Student: The target is a bacterial polymerase nucleotidyl transferase domain-containing protein.

Target sequence: MKSDEALERLRIHKAILARRFGVTRLALFGSTARDGAASDSDMDILVAFDGPANSKRYFGLQFYLEDLFGCPVDLVTEKALRNELRPYVEREAIYVW

Starting nanobody binder: QVQLVESGGGSVQAGGSLRLSCAASGRTSGIGMLAWFRQAPGKERENVAVIFWRSGSQYYAESVKGRFTISRDNAKNTVYLQMNSLKPEDTAVYYCAAYTRGFGDDGELVSEIYWGQGTQVTVSS

A model of the two together, with the target as the first chain:
Amino acid sequence: MKSDEALERLRIHKAILARRFGVTRLALFGSTARDGAASDSDMDILVAFDGPANSKRYFGLQFYLEDLFGCPVDLVTEKALRNELRPYVEREAIYVW
Amino acid sequence: QVQLVESGGGSVQAGGSLRLSCAASGRTSGIGMLAWFRQAPGKERENVAVIFWRSGSQYYAESVKGRFTISRDNAKNTVYLQMNSLKPEDTAVYYCAAYTRGFGDDGELVSEIYWGQGTQVTVSS
């Protein structure tokens, strides 16, 4: 899936993501953000929540996004992102909001 | 709960190649990312390459871009580091690390790191 298409779907679903899952920030990163997707490429998504990222919220969002895109999603939270990995993610992030 | 075993280290001359392997076992379903780190004598440990478990997205330190390639064999739960055009400054102990998704006592998502024991790479001039 191309980054433009992924970003558009995320923008359309913004209100749902905010209401159902408490998403306050969301960004696309990784291979979809850089070069577009290969046939078996997946989505890398960085997210922030308005509260704790418990298992219900985290996996609920992951399944919702996988259904939305029809492919596996690597869901990374800003709070759990390790400092040594942060430059790789933040350098490439394309924020939807 | 994740066990990592590195292999493939050794000695080569400058310009040579080596392929490192990192076999993951245990509770591998929670792995979000694997990374290679290295530590040369008297220096701080540094990240070399990262691969995201689900997407396969790859990231490299500037010092190794174009020379090293990280990859994953899904069937074997194994991550590789192909190291080409090796230089004496690549001499180090190379460590595999797995970053896992876990949930703490309060149910909040946490990230944990598991380390392998390391494999020595020596590049002679």

All structures and binding outcomes here are computed predictions, not measurements.

Does the S57H design bind the target more tightly than the starting one?

Tutor: No; predicted binding is weaker. Binder Ser57 (numbering sequentially along the chain) sits in CDR2 and hydrogen-bonds to target Asp44. With histidine, the binder cannot be placed reliably, so its new contacts are unknown. The ring may be too bulky to replace a small hydroxyl. The starting design remains the baseline, the best so far, on which the next swap is made.

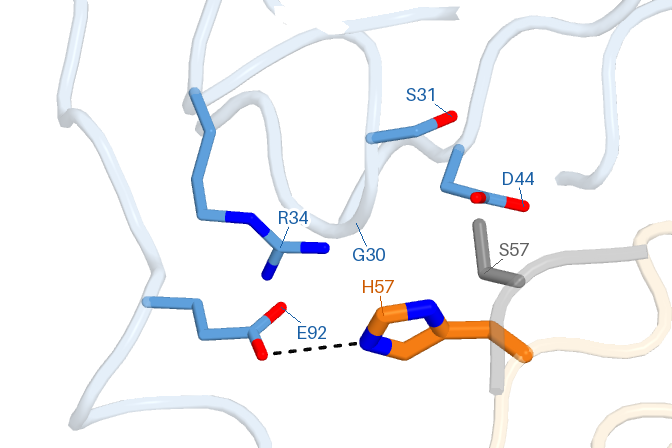
S57H, with the old side chain in gray, the new one in orange, and target Gly30, Ser31, Arg34, Asp44 and Glu92 in blue. Dashes in these pictures mark polar contacts in a single prediction; the discussion ignores those that don't recur across predictions.

Student: True or false: F103Q strengthens binding to the target.

Tutor: False; binding is predicted to weaken. The binder's Phe103, in CDR3, rests against target Asn54, Ser55 and Phe59. The glutamine design has no dependable structure, but a flexible polar amide is probably a poor substitute for a broad aromatic face.

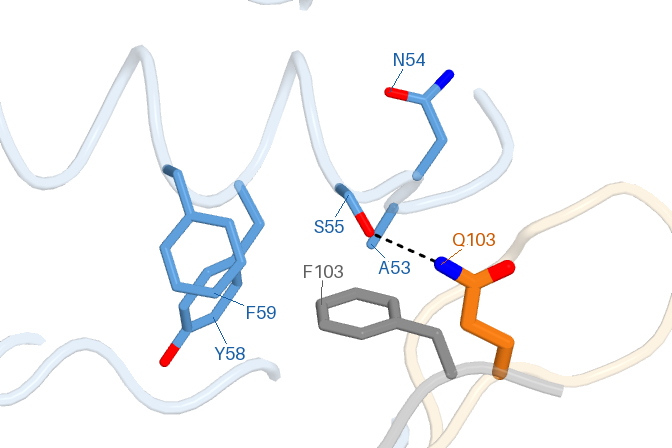
F103Q beside target Asn54, Ser55, Tyr58 and Phe59.

Student: What does Y59R do to binding?

Tutor: It weakens predicted binding. In the binder's CDR2, Tyr59 lies against target Phe29, Gly30 and Tyr88 and hydrogen-bonds to the backbone of that glycine. Where arginine would settle is uncertain. It can donate hydrogen bonds, but its charged chain may fit this aromatic neighborhood less well than a ring.

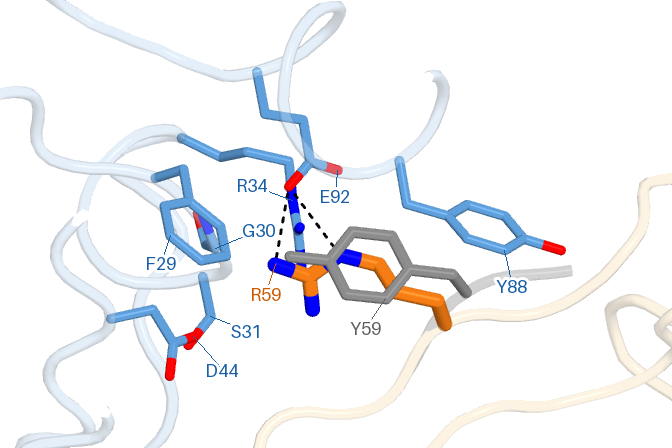
Y59R with target residues including Phe29, Gly30, Arg34, Tyr88 and Glu92.

Student: Is binding preserved, improved, or reduced following L109F?

Tutor: Reduced, according to the prediction. Binder Leu109, in CDR3, makes a backbone-to-backbone hydrogen bond with target Ala53 and nestles among target Ala53, Tyr58 and Thr77. No clear binding arrangement emerges with phenylalanine. Both side chains are hydrophobic, so the likely difficulty is the ring's size and shape.

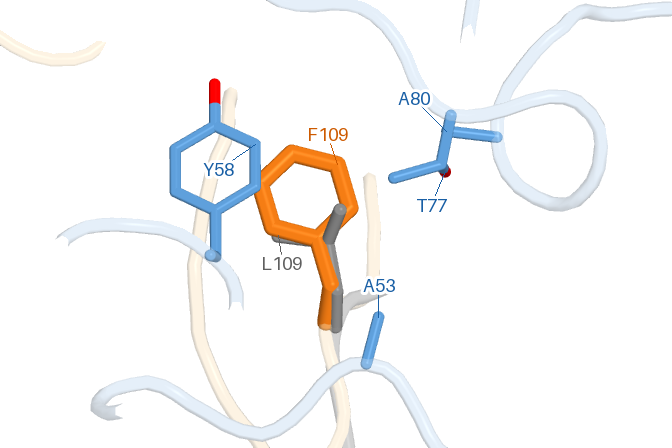
L109F among target Ala53, Tyr58, Thr77 and Ala80.

Student: Could F52Y weaken the interaction with the target?

Tutor: Yes, it is expected to. The binder's Phe52, in CDR2, contacts target Phe29 and Asp74. Tyrosine adds only a hydroxyl, yet the modelled complex becomes uncertain. Perhaps the tip of the ring has no room for that group, or no partner to repay the cost of burying it.

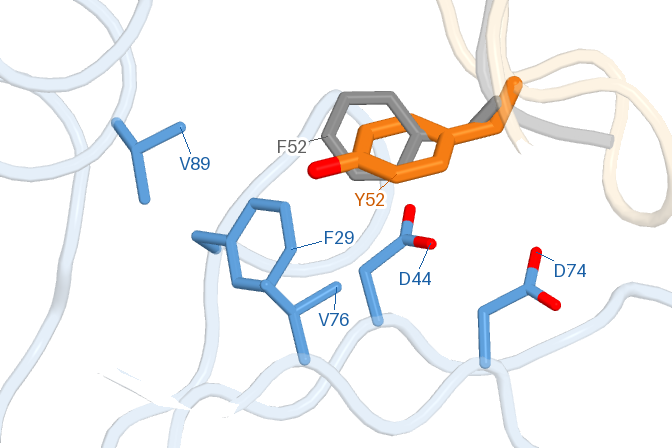
F52Y near target Phe29, Asp44, Asp74, Val76 and Val89.

Student: Does the G32F design bind more tightly than the baseline?

Tutor: Yes, it is predicted to bind more tightly. Binder Gly32, in CDR1, only grazes target Asp74, whereas phenylalanine reaches target Val76 and Ala80. Covering that nonpolar patch plausibly explains the gain.

Other contacts shift too. Binder Asn47 meets target Leu85, binder Phe52 trades target Asp74 for Val89, and binder Arg54 leaves target Pro72 and gains a salt bridge to Asp42. Binder Val50 loses touch with target Tyr88. G32F joins the baseline.

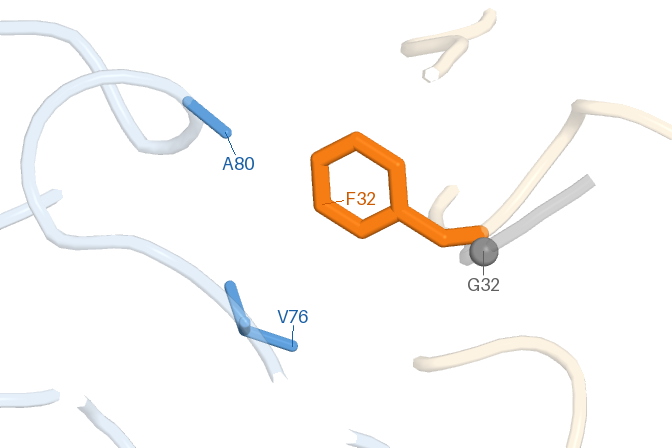
G32F with target Val76 and Ala80.

Student: True or false: R54I strengthens binding.

Tutor: False; computed binding gets weaker. Binder Arg54, in CDR2, forms a salt bridge with target Asp42 and leans on Asp74. Isoleucine touches these same aspartates but offers no positive charge, which probably accounts for the loss. Meanwhile, binder Val50 regains target Tyr88, and binder Tyr59 loses target Val89.

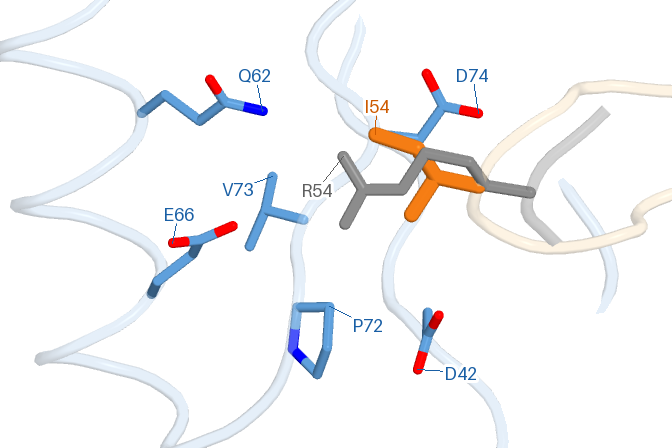
R54I beside target Asp42, Glu66, Val73 and Asp74.

Student: What does Y59N do to binding?

Tutor: It weakens predicted binding greatly. In this baseline, binder Tyr59 sits against target Phe29, Tyr88 and Val89 and bonds to the backbone of target Gly30. The asparagine design yields no trustworthy placement, and its side chain is presumably too short to span that surface. Together with the arginine result, this suggests that hydrogen-bonding ability alone cannot replace the ring.

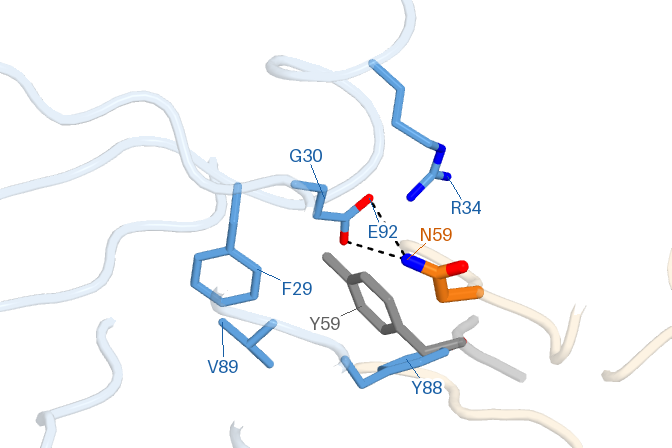
Y59N with target Phe29, Gly30, Tyr88, Val89 and Glu92.

Student: Is binding preserved, improved, or reduced following S57T?

Tutor: Improved, in the prediction. Like binder Ser57, threonine touches target Gly30 and hydrogen-bonds to Asp44, although serine's bond to the backbone of target Ser31 disappears. Elsewhere, target Tyr88 gains contact with binder Val50 and a hydrogen bond with the backbone of binder Ala61, while binder Tyr59 reaches target Glu92.

Threonine keeps the hydroxyl that histidine lacks, and its branched shape may steady the loop. S57T is carried forward with G32F.

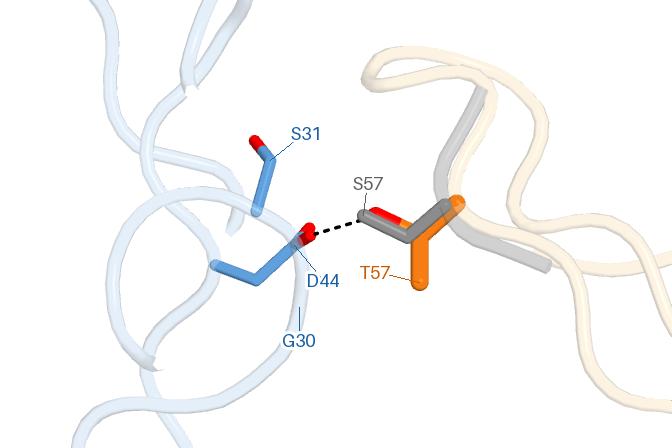
S57T next to target Gly30, Ser31 and Asp44.

Student: Could R101N weaken the interaction?

Tutor: Yes, weaker binding is expected. Binder Arg101, in CDR3, lies against target Tyr58 and hydrogen-bonds to it, forms a salt bridge with target Asp74, and bonds to the backbone of target Leu75. Asparagine keeps only the hydrogen bond to Tyr58, suggesting that reach and charge matter.

Binder Met33 and Phe52 also lose target Leu81. New links from binder Arg54 to target Glu66 and from binder Ser55 to target Asp74 apparently do not compensate.

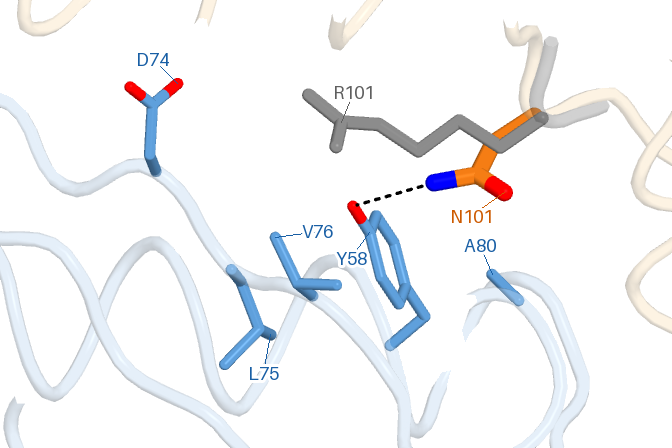
R101N among target Tyr58, Asp74, Leu75, Val76 and Ala80.

Student: With S57T in place, does the R54I design bind more tightly than the baseline?

Tutor: No; predicted binding is far weaker. Here binder Arg54 contacts target Asp42 and Asp74, with a salt bridge to the former and a hydrogen bond to the backbone of target Val73. Isoleucine holds only Asp74, touching it and bonding through its own backbone. Binder Met33 and Phe52 lose target Leu81 as well, so the cost may extend beyond the missing charge.

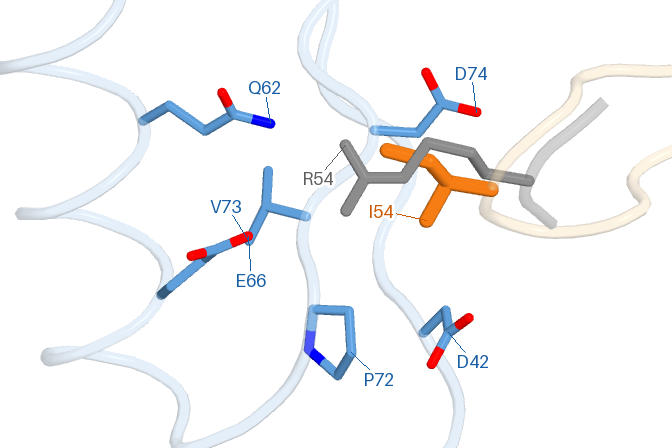
R54I with target Asp42, Gln62, Glu66, Pro72, Val73 and Asp74.

Student: True or false: S55N strengthens binding.

Tutor: False; modelled binding drops sharply. The binder's Ser55, in CDR2, hydrogen-bonds to target Asp44, as binder Thr57 does. The asparagine design is too uncertain to read contacts from. An amide can also bond to a carboxylate, so the trouble may be fitting a larger group at the necessary distance and angle.

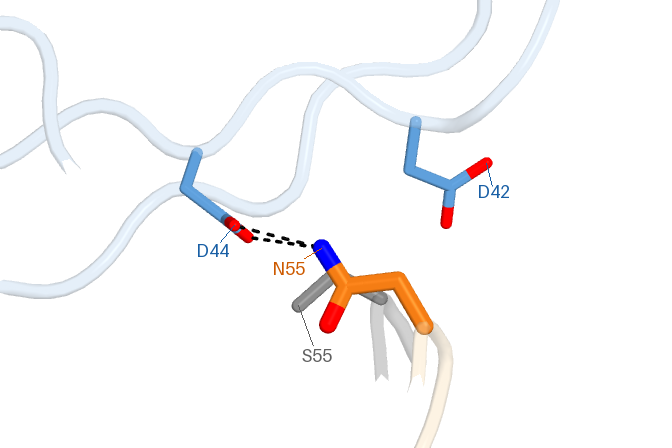
S55N beside target Asp42 and Asp44.

Student: What does S111N do to binding?

Tutor: It strengthens predicted binding. Binder Ser111, in CDR3, touches target Ala80 and hydrogen-bonds through its backbone to target Arg82. Asparagine does just the same, so the contacts do not explain the gain. The baseline now carries G32F+S57T+S111N.

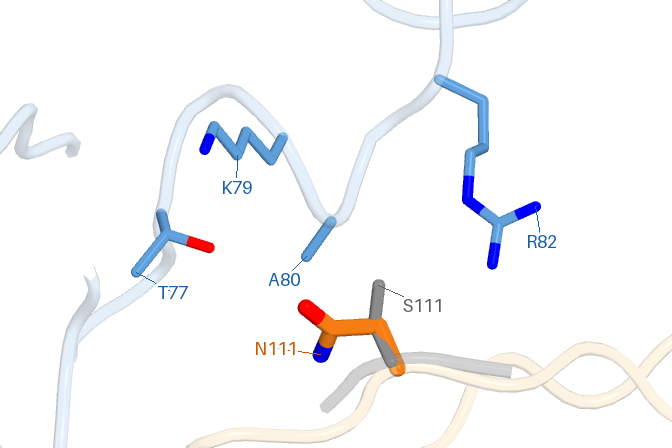
S111N near target Thr77, Lys79, Ala80 and Arg82.

Student: On this baseline, is binding preserved, improved, or reduced following R54I?

Tutor: Reduced again, by prediction. Binder Arg54 rests on target Asp42 and Asp74 and is salt-bridged to Asp42, while isoleucine hardly reaches either. Isoleucine's contacts vary between baselines, but that salt bridge is lost every time, which points to a preference for positive charge beside this acidic patch.

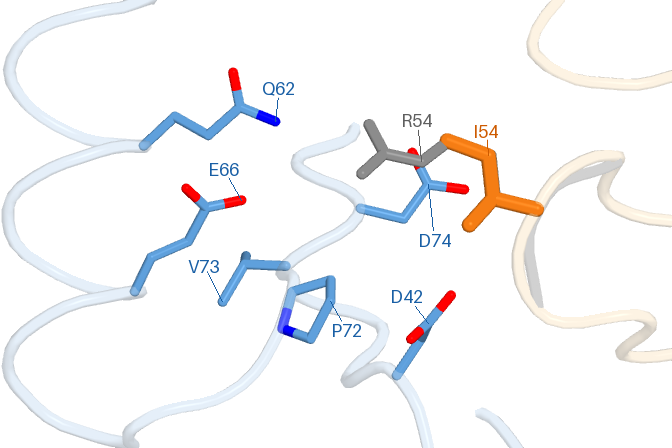
R54I and nearby target residues, including Asp42, Glu66 and Asp74.

Student: Could S29F weaken the interaction?

Tutor: Unlikely; predicted binding stays similar. Binder Ser29, in CDR1, makes no lasting contact with the target, and neither does phenylalanine. Compared with G32F in the same loop, this suggests that an added ring helps only where it has a surface to cover. The swap is not kept.

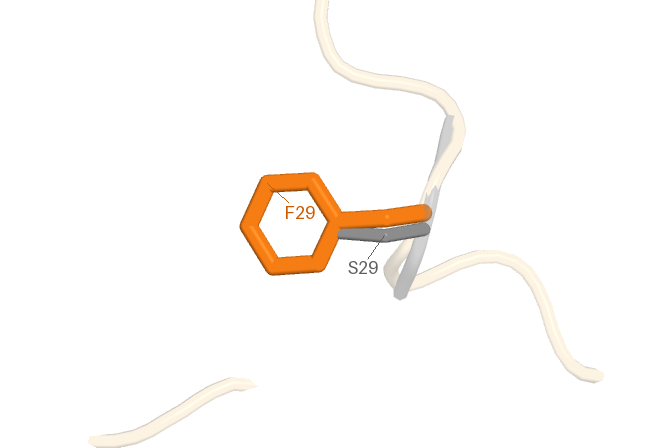
S29F, with no target residue close enough to be drawn.

Student: Does the G107D design bind more tightly than the baseline?

Tutor: No, computed binding is essentially unchanged. Binder Gly107, in CDR3, bonds backbone to backbone with target Ser55. Aspartate touches that serine and hydrogen-bonds to its backbone and side chain, and binder Leu109 picks up target Tyr58. The added contacts may be offset by the cost of stripping water from a charged group. The baseline keeps glycine.

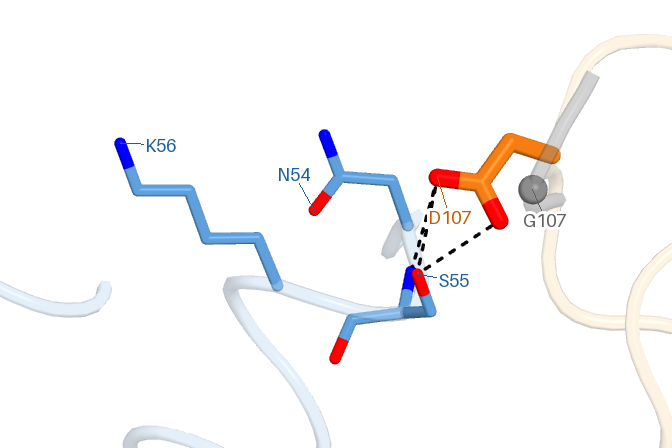
G107D alongside target Asn54, Ser55 and Lys56.

Student: True or false: T57Q strengthens binding.

Tutor: False; predicted binding gets weaker. Glutamine retains binder Thr57's contact with target Gly30, but hydrogen-bonds to target Arg34 and the Ser31 backbone in place of Asp44. Binder Phe32 also slips off target Val76. Serine, threonine, histidine and glutamine together suggest that this position favors a compact hydroxyl directed at target Asp44.

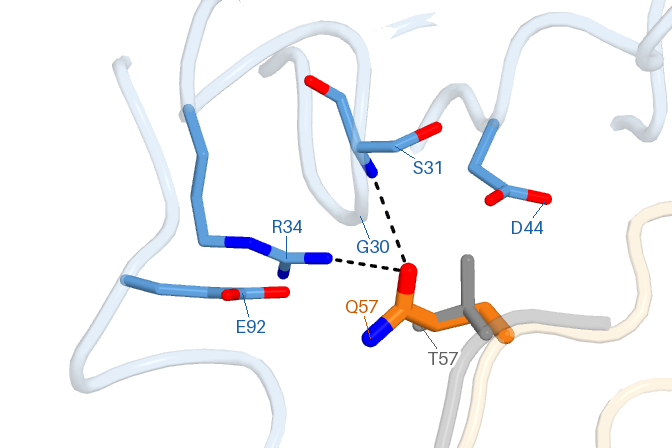
T57Q with target Gly30, Ser31, Arg34, Asp44 and Glu92.

Student: What does N111Q do to binding?

Tutor: It weakens predicted binding severely. Like binder Asn111, glutamine touches target Ala80, but it gains a hydrogen bond to target Thr77 and loses the backbone bond to target Arg82. Binder Phe32, Met33 and Val50 also lose target Val76, Leu81 and Leu85, respectively. Since the shorter serine and asparagine both keep the backbone bond, the extra length may nudge the binder off its hydrophobic footing.

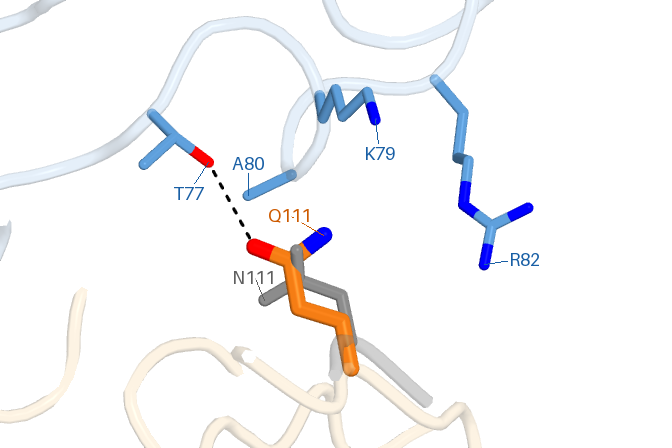
N111Q beside target Thr77, Lys79, Ala80 and Arg82.

Student: Is binding preserved, improved, or reduced following F103L?

Tutor: Greatly reduced, in the prediction. Binder Phe103 spans target Asn54, Ser55, Tyr58 and Phe59, of which leucine reaches only Ser55. Binder Leu109 gains target Tyr58, but binder Val50 loses target Leu85, and binder Lys65 approaches the like-charged target Arg91. As both glutamine and leucine lose ground here, the aromatic ring seems to matter beyond simple hydrophobicity.

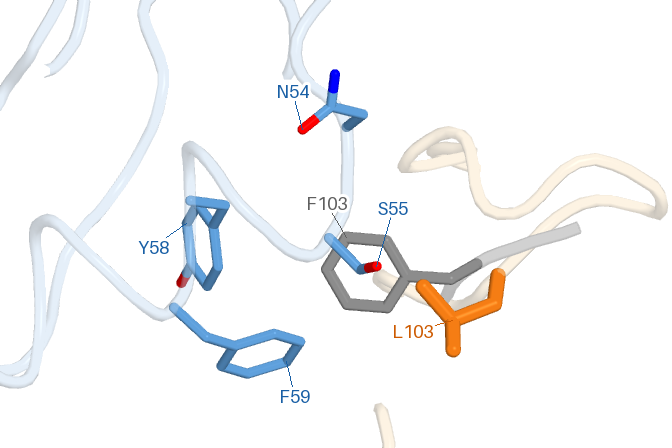
F103L with target Asn54, Ser55, Tyr58 and Phe59.

Student: Which design is best overall?

Tutor: G32F+S57T+S111N. It is predicted to bind far better than the starting design, and its interface is modelled with confidence.

Final sequence: QVQLVESGGGSVQAGGSLRLSCAASGRTSGIFMLAWFRQAPGKERENVAVIFWRSGTQYYAESVKGRFTISRDNAKNTVYLQMNSLKPEDTAVYYCAAYTRGFGDDGELVNEIYWGQGTQVTVSS

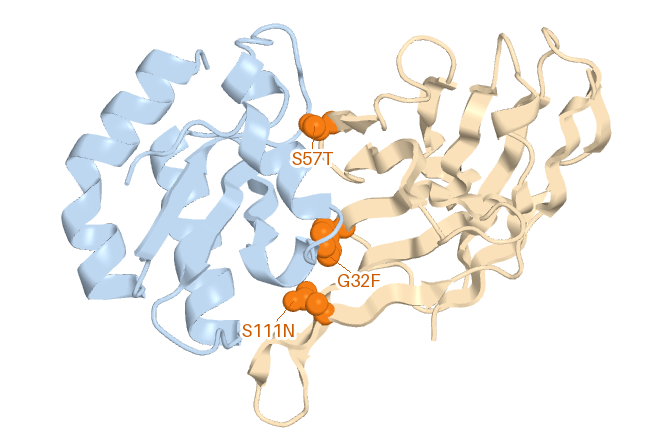
The whole final complex, with the target in pale blue, the binder in pale orange and the side chains changed by G32F+S57T+S111N as orange spheres.

Student: What does this target want from a binder?

Tutor: The predictions favor nonpolar cover over target Val76, Ala80, Leu81, Leu85, Tyr88 and Val89, supplied by binder Phe32, Met33, Val50, Phe52 and Tyr59. They also favor the ring of binder Phe103 against target Tyr58 and Phe59.

The target's acidic residues call for polar partners: long, positive side chains at binder Arg54 and Arg101 for target Asp42 and Asp74, and small hydroxyls at binder Ser55 and Thr57 for target Asp44. In CDR3, binder Leu109 and Asn111 are the preferred side chains among those tried, and their backbones bond to target Ala53 and Arg82.

On the binder, the predictions argue against removing the rings at 59 and 103, replacing the arginines at 54 and 101 with shorter neutral residues, or enlarging the final side chains at 52, 55, 57, 109 and 111. A ring that misses the target, as at 29, or extra polar contact, as at 107, brings no expected gain.